# Antibody Fv replacements against a HEAT repeat protein

The target is a HEAT repeat protein from Kineococcus xinjiangensis, and the sequence used may cover only one domain.

Target sequence: MPLDCCDDHEQYRRDKVADIQGQDVIAATDALLELALNDPDRAFVEDLLVRVLEQPGAVDVRALAVTCLGHTARIHGAIGHHRVLPLLAGLRNDLDPDVACRVDDALGDIEMFAPPSSGSESG

The site is almost entirely helical. It offers nonpolar side chains (L33, L37, I75), acidic ones (D30, E34, D105, D109), and polar or basic ones such as T67, H71 and R74.

The binder is an antibody Fv with a heavy chain (HC) and a light chain (LC). Residues are numbered sequentially along each chain, not by an antibody scheme. Binder residues carry an HC or LC label, and unlabelled residues belong to the target.

Starting design: VH: QVQLVQSGPEVKKPGASVKVSCKASGYTFTSHYISWVRQAPGQGLEWLGWIYVKSGETNYAQKFQGRVTMTTDTSTSTASMELRSLRSDDTAVYYCARDFIIVNIRTGRISGSWSSPWGQGTLVTVSS VL: DIQMTQSPVSLSASVGDRVTITCRASQSVGRFLNWYQQKPGRAPKLLIYYASILQTGGPSRFSGRGSETEFSLTISSLQPEDFATYYCQQSGSLPYTFGQGTKLEIK

Computed backbone of the complex, before any changes:
């Protein structure tokens, strides 16, 4: 059990989450993208993305989170359909067009790489 | 903050080899791919290949197969590209770049990539 | 290899103009199309990735559209700092390939 590896990874996550939650939109979007693409834990990444989308926040961060749900499906071949699909369906009606316009791309990625009937685990 | 700093310019004769280095800082070096791209004077951009830092796995463009070797040294956070059997048309600025990559989990193939940031470039001049 | 063809190869425009640059792939690349900006003597800088996502810190006047084989980059109101060469790059298939570039010059 490599304790140093685990400690470094948890600090990496904490640092990125702090940036995502911060006021600097550039730092937040950089951190969100890096974490979504590089963290191996799909459930952790998915939960983070869903939380970003369920809260008020900068349009650029929320729009990127939509796209990153699609990336997560591509990377892992799985997504939590029961949580993610209703969220995305609601975001089609988001008042900000930058968020709403990314939904179909994310749904397309999910259909292609993590379809509900493919044997991918929901959640 | 994220920075890729490349080695200085090189002048070589045809038939020689060159090794360009690229030192990374400000991010987790082992979590990313590094691409190498070149630009001949007054010309466009040409991708040479990438290396996955963590594993050392490489993919080279067919044009450079057999002539290029990409390596990393994680203890110094340095990527290197060696181009052998140089010709005058290898004269170019050589760039390293940090890649973000999406891998298709079902096929294991790279399904997308983009590069940010890029190193400052290294001019390699090959002249007889 | 997938050939990427940009149009136009050069363009003269004035500050404030709306400009569109196009990029065509010889085969489908899905949405794996990136745009880079390069100023003389400088490294390329990522501007747009995944066809339409503006890189962090990029100006909102830049937008990308397209999928499969046809893509465009639009600058809604040119600024003096936008005069540069723009390259599209596909990353849907190895080897990654670039368009030949579009040089945007001040009129």
């Amino acid at each position: 059990m490599p304790l140093d590896c685990c400690d470094d990874h948890e600090q990496y996550r904490r640092d990125k989450v702090a940036d995502i939650q911060g006021q600097d939109v550039i730092a937040a979007t950089d951190a969100l993208l890096e974490l979504a693409l590089n963290d191996p834990d799909r459930a952790f990444v998915e939960d983070l993305l869903v939380r970003v989308l369920e809260q008020p926040g900068a349009v650029d961060v929320r729009a990127l989170a939509v796209t990153c749900l699609g990336h997560t499906a591509r990377i892992h071949g799985a997504i939590g359909h029961h949580r993610v699909l209703p969220l995305l369906a609601g975001l089609r009606n988001d008042l900000d067009p930058d968020v709403a316009c990314r939904v179909d791309d994310a749904l397309g990625d999910i259909e292609m790489f993590a379809p509900p009937s493919s044997g991918s685990e929901s959640g | 903050q994220v920075q890729l700093v490349q080695s200085g310019p090189e002048v070589k004769k045809p038939g020689a080899s060159v090794k360009v280095s690229c030192k990374a800082s400000g991010y987790t070096f082992t979590s990313h791919y590094i691409s190498w791209v070149r630009q001949a004077p007054g010309q466009g951009l040409e991708w040479l290949g990438w290396i996955y830092v963590k594993s050392g796995e490489t993919n080279y463009a067919q044009k450079f197969q057999g002539r290029v070797t990409m390596t990393t040294d994680t203890s110094t956070s340095t990527a290197s590209m060696e181009l052998r059997s140089l010709r005058s048309d290898d004269t170019a600025v050589y760039y390293c770049a940090r890649d973000f990559i999406i891998v298709n989990i079902r096929t294991g193939r790279i399904s997308g990539s983009w590069s940010s940031p890029w190193g400052q470039g290294t001019l390699v001049t090959v002249s007889s | 290899d997938i050939q990427m063809t940009q149009s136009p190869v050069s363009l003269s425009a004035s500050v404030g103009d709306r400009v569109t640059i196009t990029c065509r792939a010889s085969q489908s690349v899905g949405r794996f199309l990136n745009w880079y900006q390069q100023k003389p003597g400088r490294a390329p800088k990522l501007l747009i990735y995944y066809a339409s996502i503006l890189q962090t810190g990029g100006p909102s006047r830049f937008s990308g559209r397209g999928s499969e084989t046809e893509f465009s980059l639009t600058i809604s109101s040119l600024q003096p700092e936008d005069f540069a060469t723009y390259y599209c790059q596909q990353s849907g298939s190895l080897p990654y390939t670039f368009g030949q570039g579009t040089k945007l010059e001040i009129k």

At the start, CDR-H3 lies against L33, L37 and the stretch from R74 to H76, while CDR-L2 reaches I26, T29, T67, H71 and D109. Each candidate is made from the running best and compared with it. All structures here are generated by a model and all binding effects are predicted by scoring them, so nothing is measured.

## 1. HC W114R

With HC W114R, predicted affinity decreases sharply. The CDR-H3 tryptophan rests against L33 and L37, whereas the arginine variant cannot be placed on the target with confidence, so its contacts are unknown. A broad ring suits a pair of exposed leucines, and a flexible, charged side chain is probably a poor substitute. The starting design remains the running best.

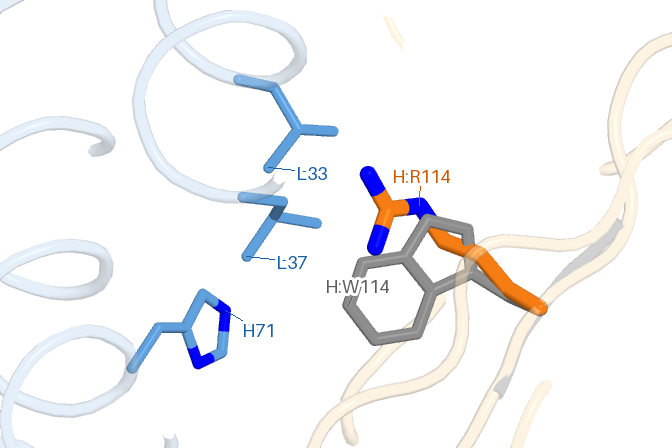
HC W114R, laid onto the earlier design's pose near L33, L37 and H71, with the old side chain in gray, the new one in orange and target residues in blue. Dashes in these pictures mark polar contacts in a single prediction; the description keeps to bonds found in a majority of the models.

## 2. LC Y50D

LC Y50D makes the modelled interaction much stronger. In CDR-L2, the tyrosine lies against H71 and hydrogen-bonds to D109; the aspartate instead forms a salt bridge with R74.

Other contacts change too. HC T28 gains a hydrogen bond to E34, HC I102 reaches L37, and HC N104 bonds to the backbone of R74, while LC R31 loses its salt bridge with D105. The new charge pair may help, but the gain could also come from this wider resettling. The replacement is carried forward.

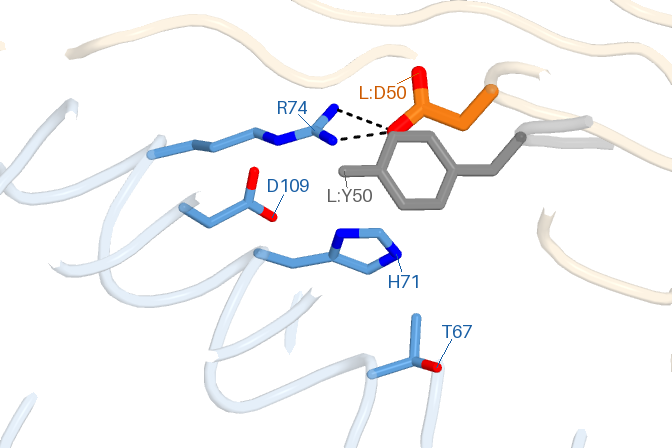
LC Y50D with T67, H71, R74 and D109.

## 3. HC F100V

The replacement HC F100V is computed to be unfavorable. In the running best, this CDR-H3 phenylalanine covers both L33 and L37, but the shorter valine reaches only L37. HC V2 picks up contacts with D30, and HC I102 with I75. Against that, the HC R98 salt bridge with D30, the HC T28 hydrogen bond to K16 and the HC S31 contact with E34 disappear. The ring may both cover the leucines and position the nearby polar contacts. Phenylalanine stays.

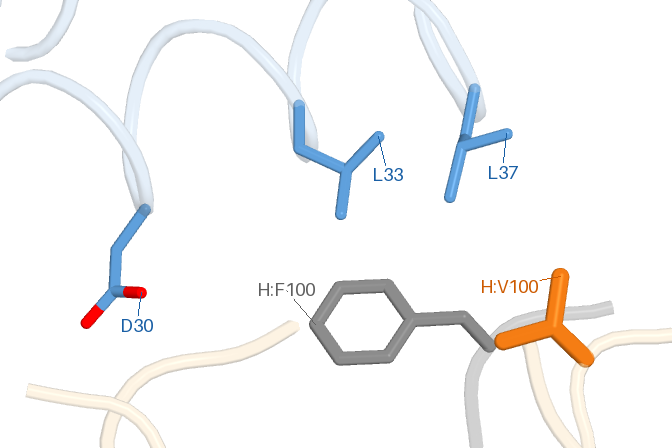
HC F100V with D30, L33 and L37.

## 4. HC S31K

HC S31K leaves predicted affinity essentially unchanged. The CDR-H1 serine touches E34, and the longer lysine extends to Y12 and N38 as well. It forms no salt bridge with E34, despite the opposite charge. The added contact may be too exposed to repay the cost of restraining a flexible side chain. The running best keeps serine.

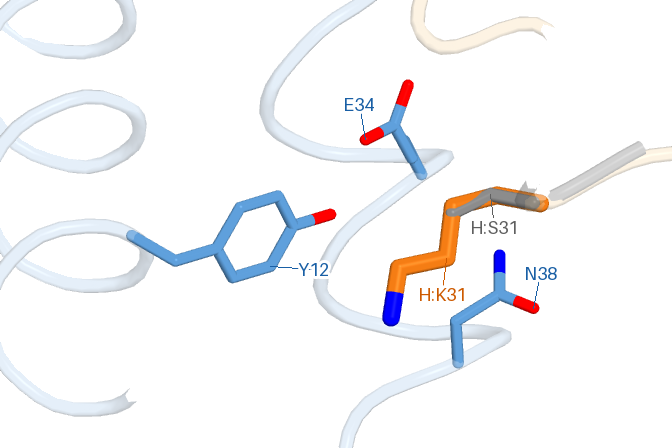
HC S31K with Y12, E34 and N38.

## 5. HC S111I

For HC S111I, the modelled interaction gets weaker. The serine in CDR-H3 hydrogen-bonds to R74 through backbone, whereas isoleucine has no lasting contact with the target. Because this is a backbone bond, the effect is probably indirect: a bulky, beta-branched residue may alter the loop's local shape. The replacement is dropped.

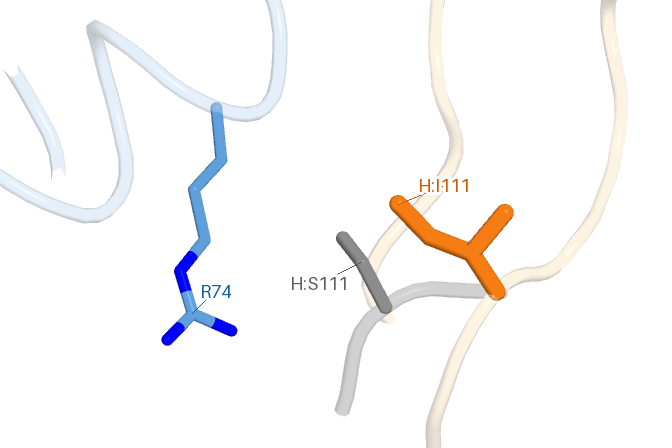
HC S111I with R74.

## 6. LC I53N

The LC I53N candidate is superior by the score. In CDR-L2, isoleucine simply leans on T67, while asparagine hydrogen-bonds to it. An amide can engage a threonine hydroxyl in a way a hydrocarbon cannot, which may suit this polar part of the site. The LC R31 salt bridge with D105 also returns, HC I102 meets I75, and LC T56 meets I26, so the benefit may be spread across the interface. The running best now carries LC Y50D/I53N.

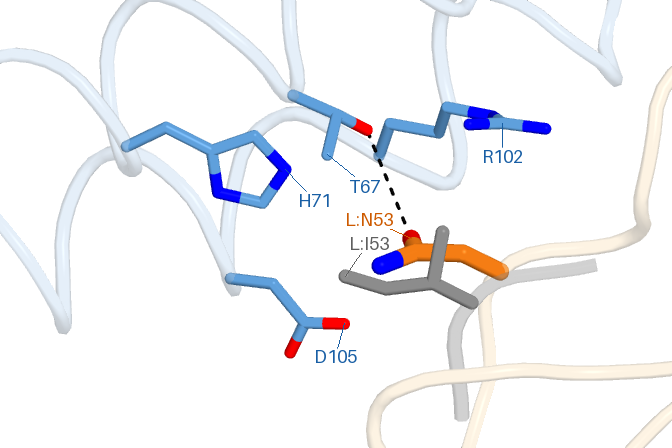
LC I53N with T67, H71, R102 and D105.

## 7. HC I102M

HC I102M is computed to be strongly unfavorable. Both side chains at this CDR-H3 position contact L37, H71, R74 and I75, so the local contacts do not explain the drop. The visible losses are in the other chain: the LC N53 hydrogen bond to T67 and the LC L54 backbone bond to R102. One possibility is that branched isoleucine seats the Fv more precisely than flexible methionine does. Isoleucine is retained.

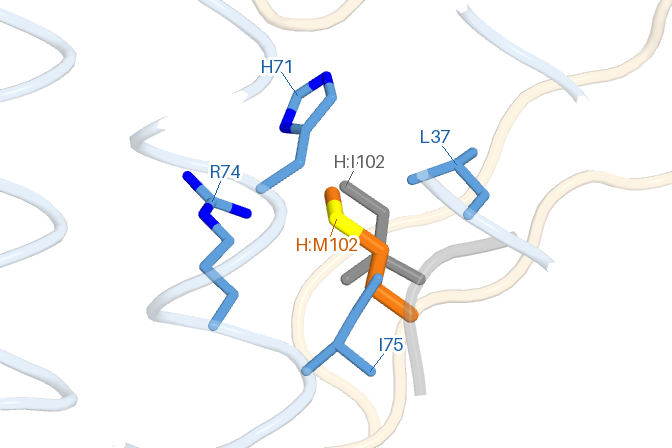
HC I102M with L37, H71, R74 and I75.

## 8. LC S52H

Predicted affinity increases with LC S52H. Serine and histidine both hydrogen-bond to D105 from this CDR-L2 position, and no other contact change accounts for the improvement. Histidine might offer better reach or geometry toward the carboxylate, but that is conjecture. The replacement is kept, making the running best LC Y50D/S52H/I53N.

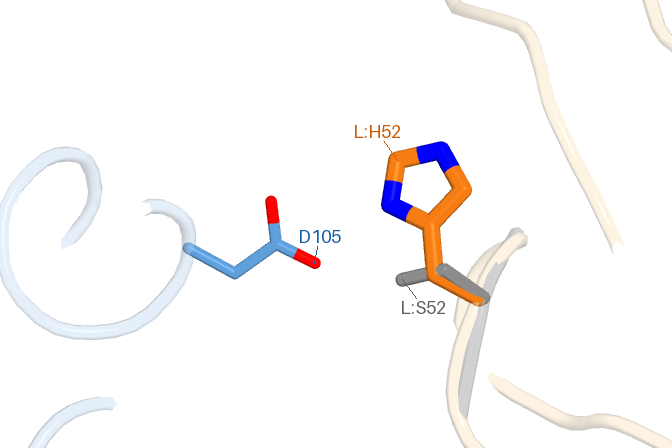
LC S52H with D105.

## 9. HC H32Y

HC H32Y is about level with the running best by the score. The CDR-H1 histidine only grazes E34, whereas tyrosine lies against it and adds a hydrogen bond. A bond to an exposed carboxylate often just replaces one made by water, which could explain why the closer contact brings no clear predicted benefit. Histidine stays.

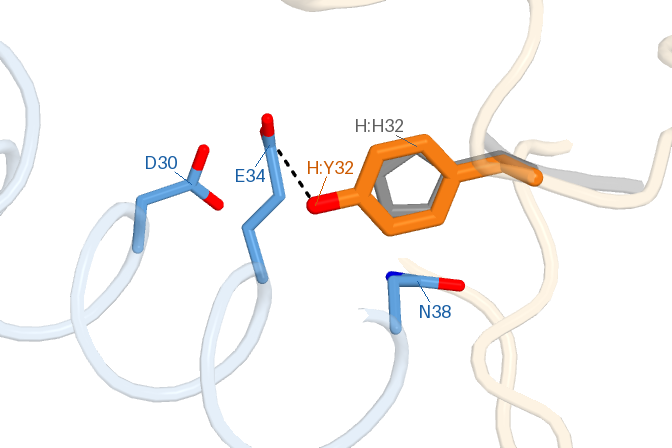
HC H32Y with D30, E34 and N38.

## 10. LC D50Y

The reversion LC D50Y leaves the modelled interaction about as strong as before. Aspartate forms its salt bridge with R74 but also sits near the like charge of D109. Tyrosine contacts H71 and D109 and hydrogen-bonds to both R74 and D109. The HC I102 contact with L37 and the HC S111 backbone bond to R74 are lost, but so is the close approach of positively charged LC R31 to R74.

These changes seem to cancel. The large predicted advantage of aspartate in candidate 2 therefore appears to depend on context, as it is absent once LC H52 and LC N53 are in place. The running best keeps aspartate.

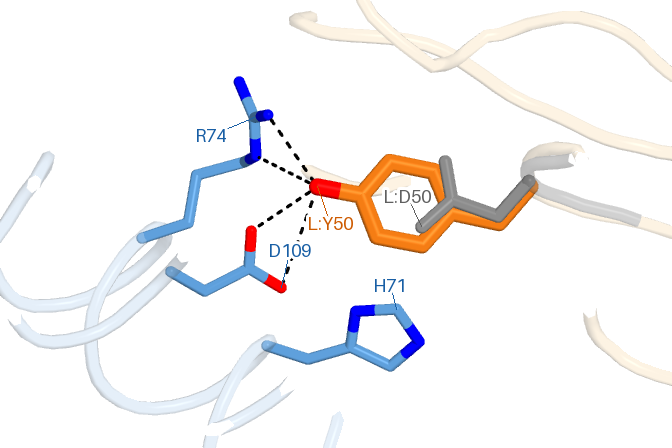
LC D50Y with H71, R74 and D109.

## 11. HC F100K

HC F100K greatly weakens the modelled interaction. Where phenylalanine spans L33 and L37, lysine only brushes L33, and the binder shifts on the target. HC T28 and HC S31 lose their contacts with E34, and the HC R98 salt bridge with D30 breaks. Charge appears poorly suited to the leucine patch, even with acidic residues nearby, and the ring's support is missing, as it is with valine. The replacement is discarded.

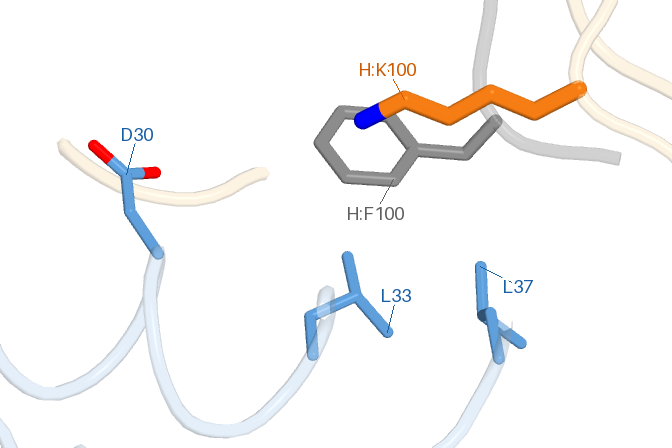
HC F100K with D30, L33 and L37.

## 12. HC R98Y

With HC R98Y, predicted affinity decreases by a wide margin. The arginine at the base of CDR-H3 forms a salt bridge with D30, while tyrosine finds no stable partner on the target. HC S31 also leaves E34, and LC T56 loses both its contact with I26 and its hydrogen bond to T29. Losses in both chains suggest that the charge pair anchors this end of the interface. Arginine is retained.

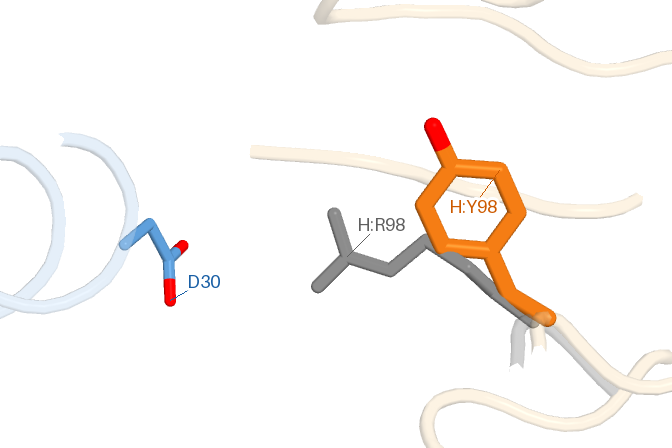
HC R98Y with D30.

## 13. HC I101L

HC I101L is computed to be neutral. Either side chain makes only marginal contact with L37, and the one loss elsewhere is the HC W114 contact with H71. Although it lies between two closely engaged CDR-H3 residues, this position contributes little surface, which probably explains why it tolerates a conservative replacement. The running best is unchanged.

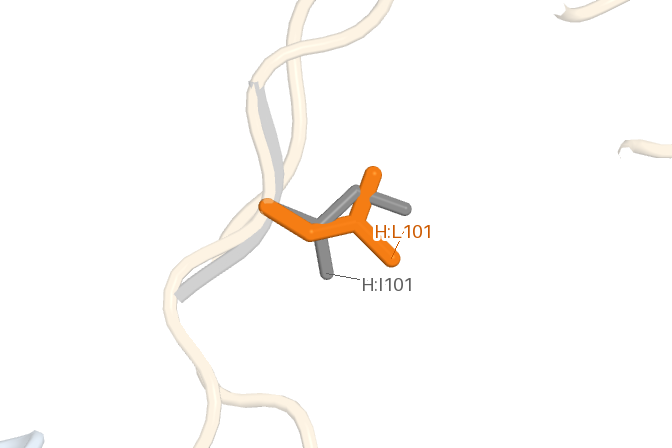
HC I101L, with no target residue close enough to be drawn.

## 14. HC W114P

The HC W114P candidate is far inferior by the score. Tryptophan in the running best contacts L33, L37 and H71, and proline holds on to none of them. HC I102 also loses I75. LC D50 is no longer close to D109, but any relief of that repulsion fails to compensate. Proline may distort the loop, though the simplest reading, which also fits arginine, is that this surface needs the large aromatic ring. Tryptophan stays.

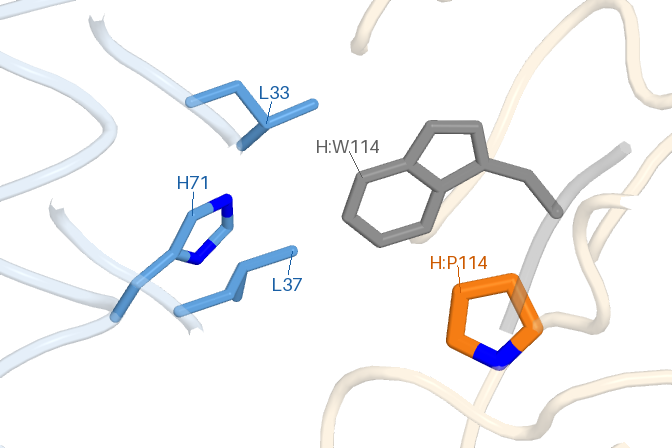
HC W114P with L33, L37 and H71.

## 15. HC F100L

For HC F100L, predicted affinity decreases. Leucine preserves the contacts with L33 and L37, yet the HC R98 salt bridge with D30 and the HC S31 contact with E34 are lost, just as with valine and lysine. Being nonpolar and reaching both leucines is apparently not enough. The size and flat shape of phenylalanine may hold the neighboring residues in register, and it is retained.

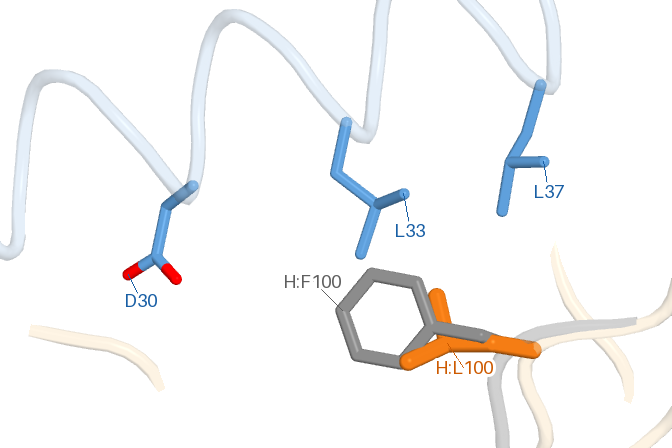
HC F100L with D30, L33 and L37.

## The final design

The overall best is LC Y50D/S52H/I53N, with all its replacements in CDR-L2 and the HC unchanged. Its predicted affinity is much higher than that of the starting design, and its interface is modelled with confidence.

Final design: VH: QVQLVQSGPEVKKPGASVKVSCKASGYTFTSHYISWVRQAPGQGLEWLGWIYVKSGETNYAQKFQGRVTMTTDTSTSTASMELRSLRSDDTAVYYCARDFIIVNIRTGRISGSWSSPWGQGTLVTVSS VL: DIQMTQSPVSLSASVGDRVTITCRASQSVGRFLNWYQQKPGRAPKLLIYDAHNLQTGGPSRFSGRGSETEFSLTISSLQPEDFATYYCQQSGSLPYTFGQGTKLEIK

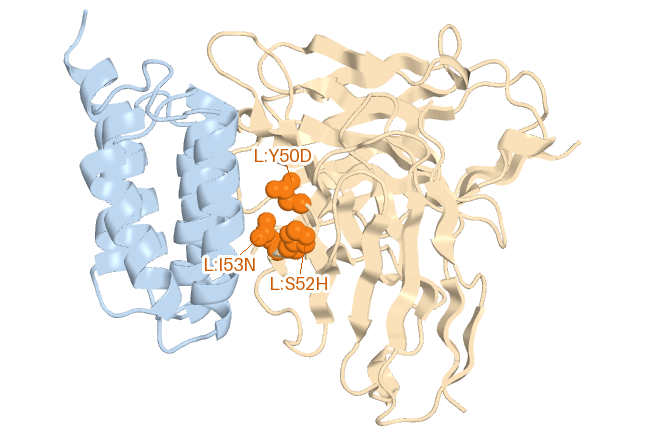
The whole final complex, with the target in pale blue, the binder in pale orange and the side chains that differ from the start as orange spheres.

## What this target wants from a binder

The predictions favor a CDR-H3 core with aromatic rings at HC F100 and HC W114 over L33 and L37, and a branched HC I102 against L37, H71, R74 and I75. They also favor positively charged HC R98 opposite D30, and a small HC S111 for the backbone bond to R74.

In CDR-L2, the predictions favor polar side chains, with LC H52 bonding to D105 and asparagine at LC 53. The asparagine's bond to T67 is not evident in the final model, so the reason for that preference is uncertain. At LC 50, aspartate pairs with R74, but tyrosine is computed to do about as well in the final background.

Extra contact around E34 from HC 31 or HC 32 brings no clear predicted gain, and HC 101 accepts leucine. The changes to avoid, by these predictions, are smaller or charged residues over the leucine patch, methionine at HC 102, isoleucine at HC 111, and loss of the salt bridge to D30.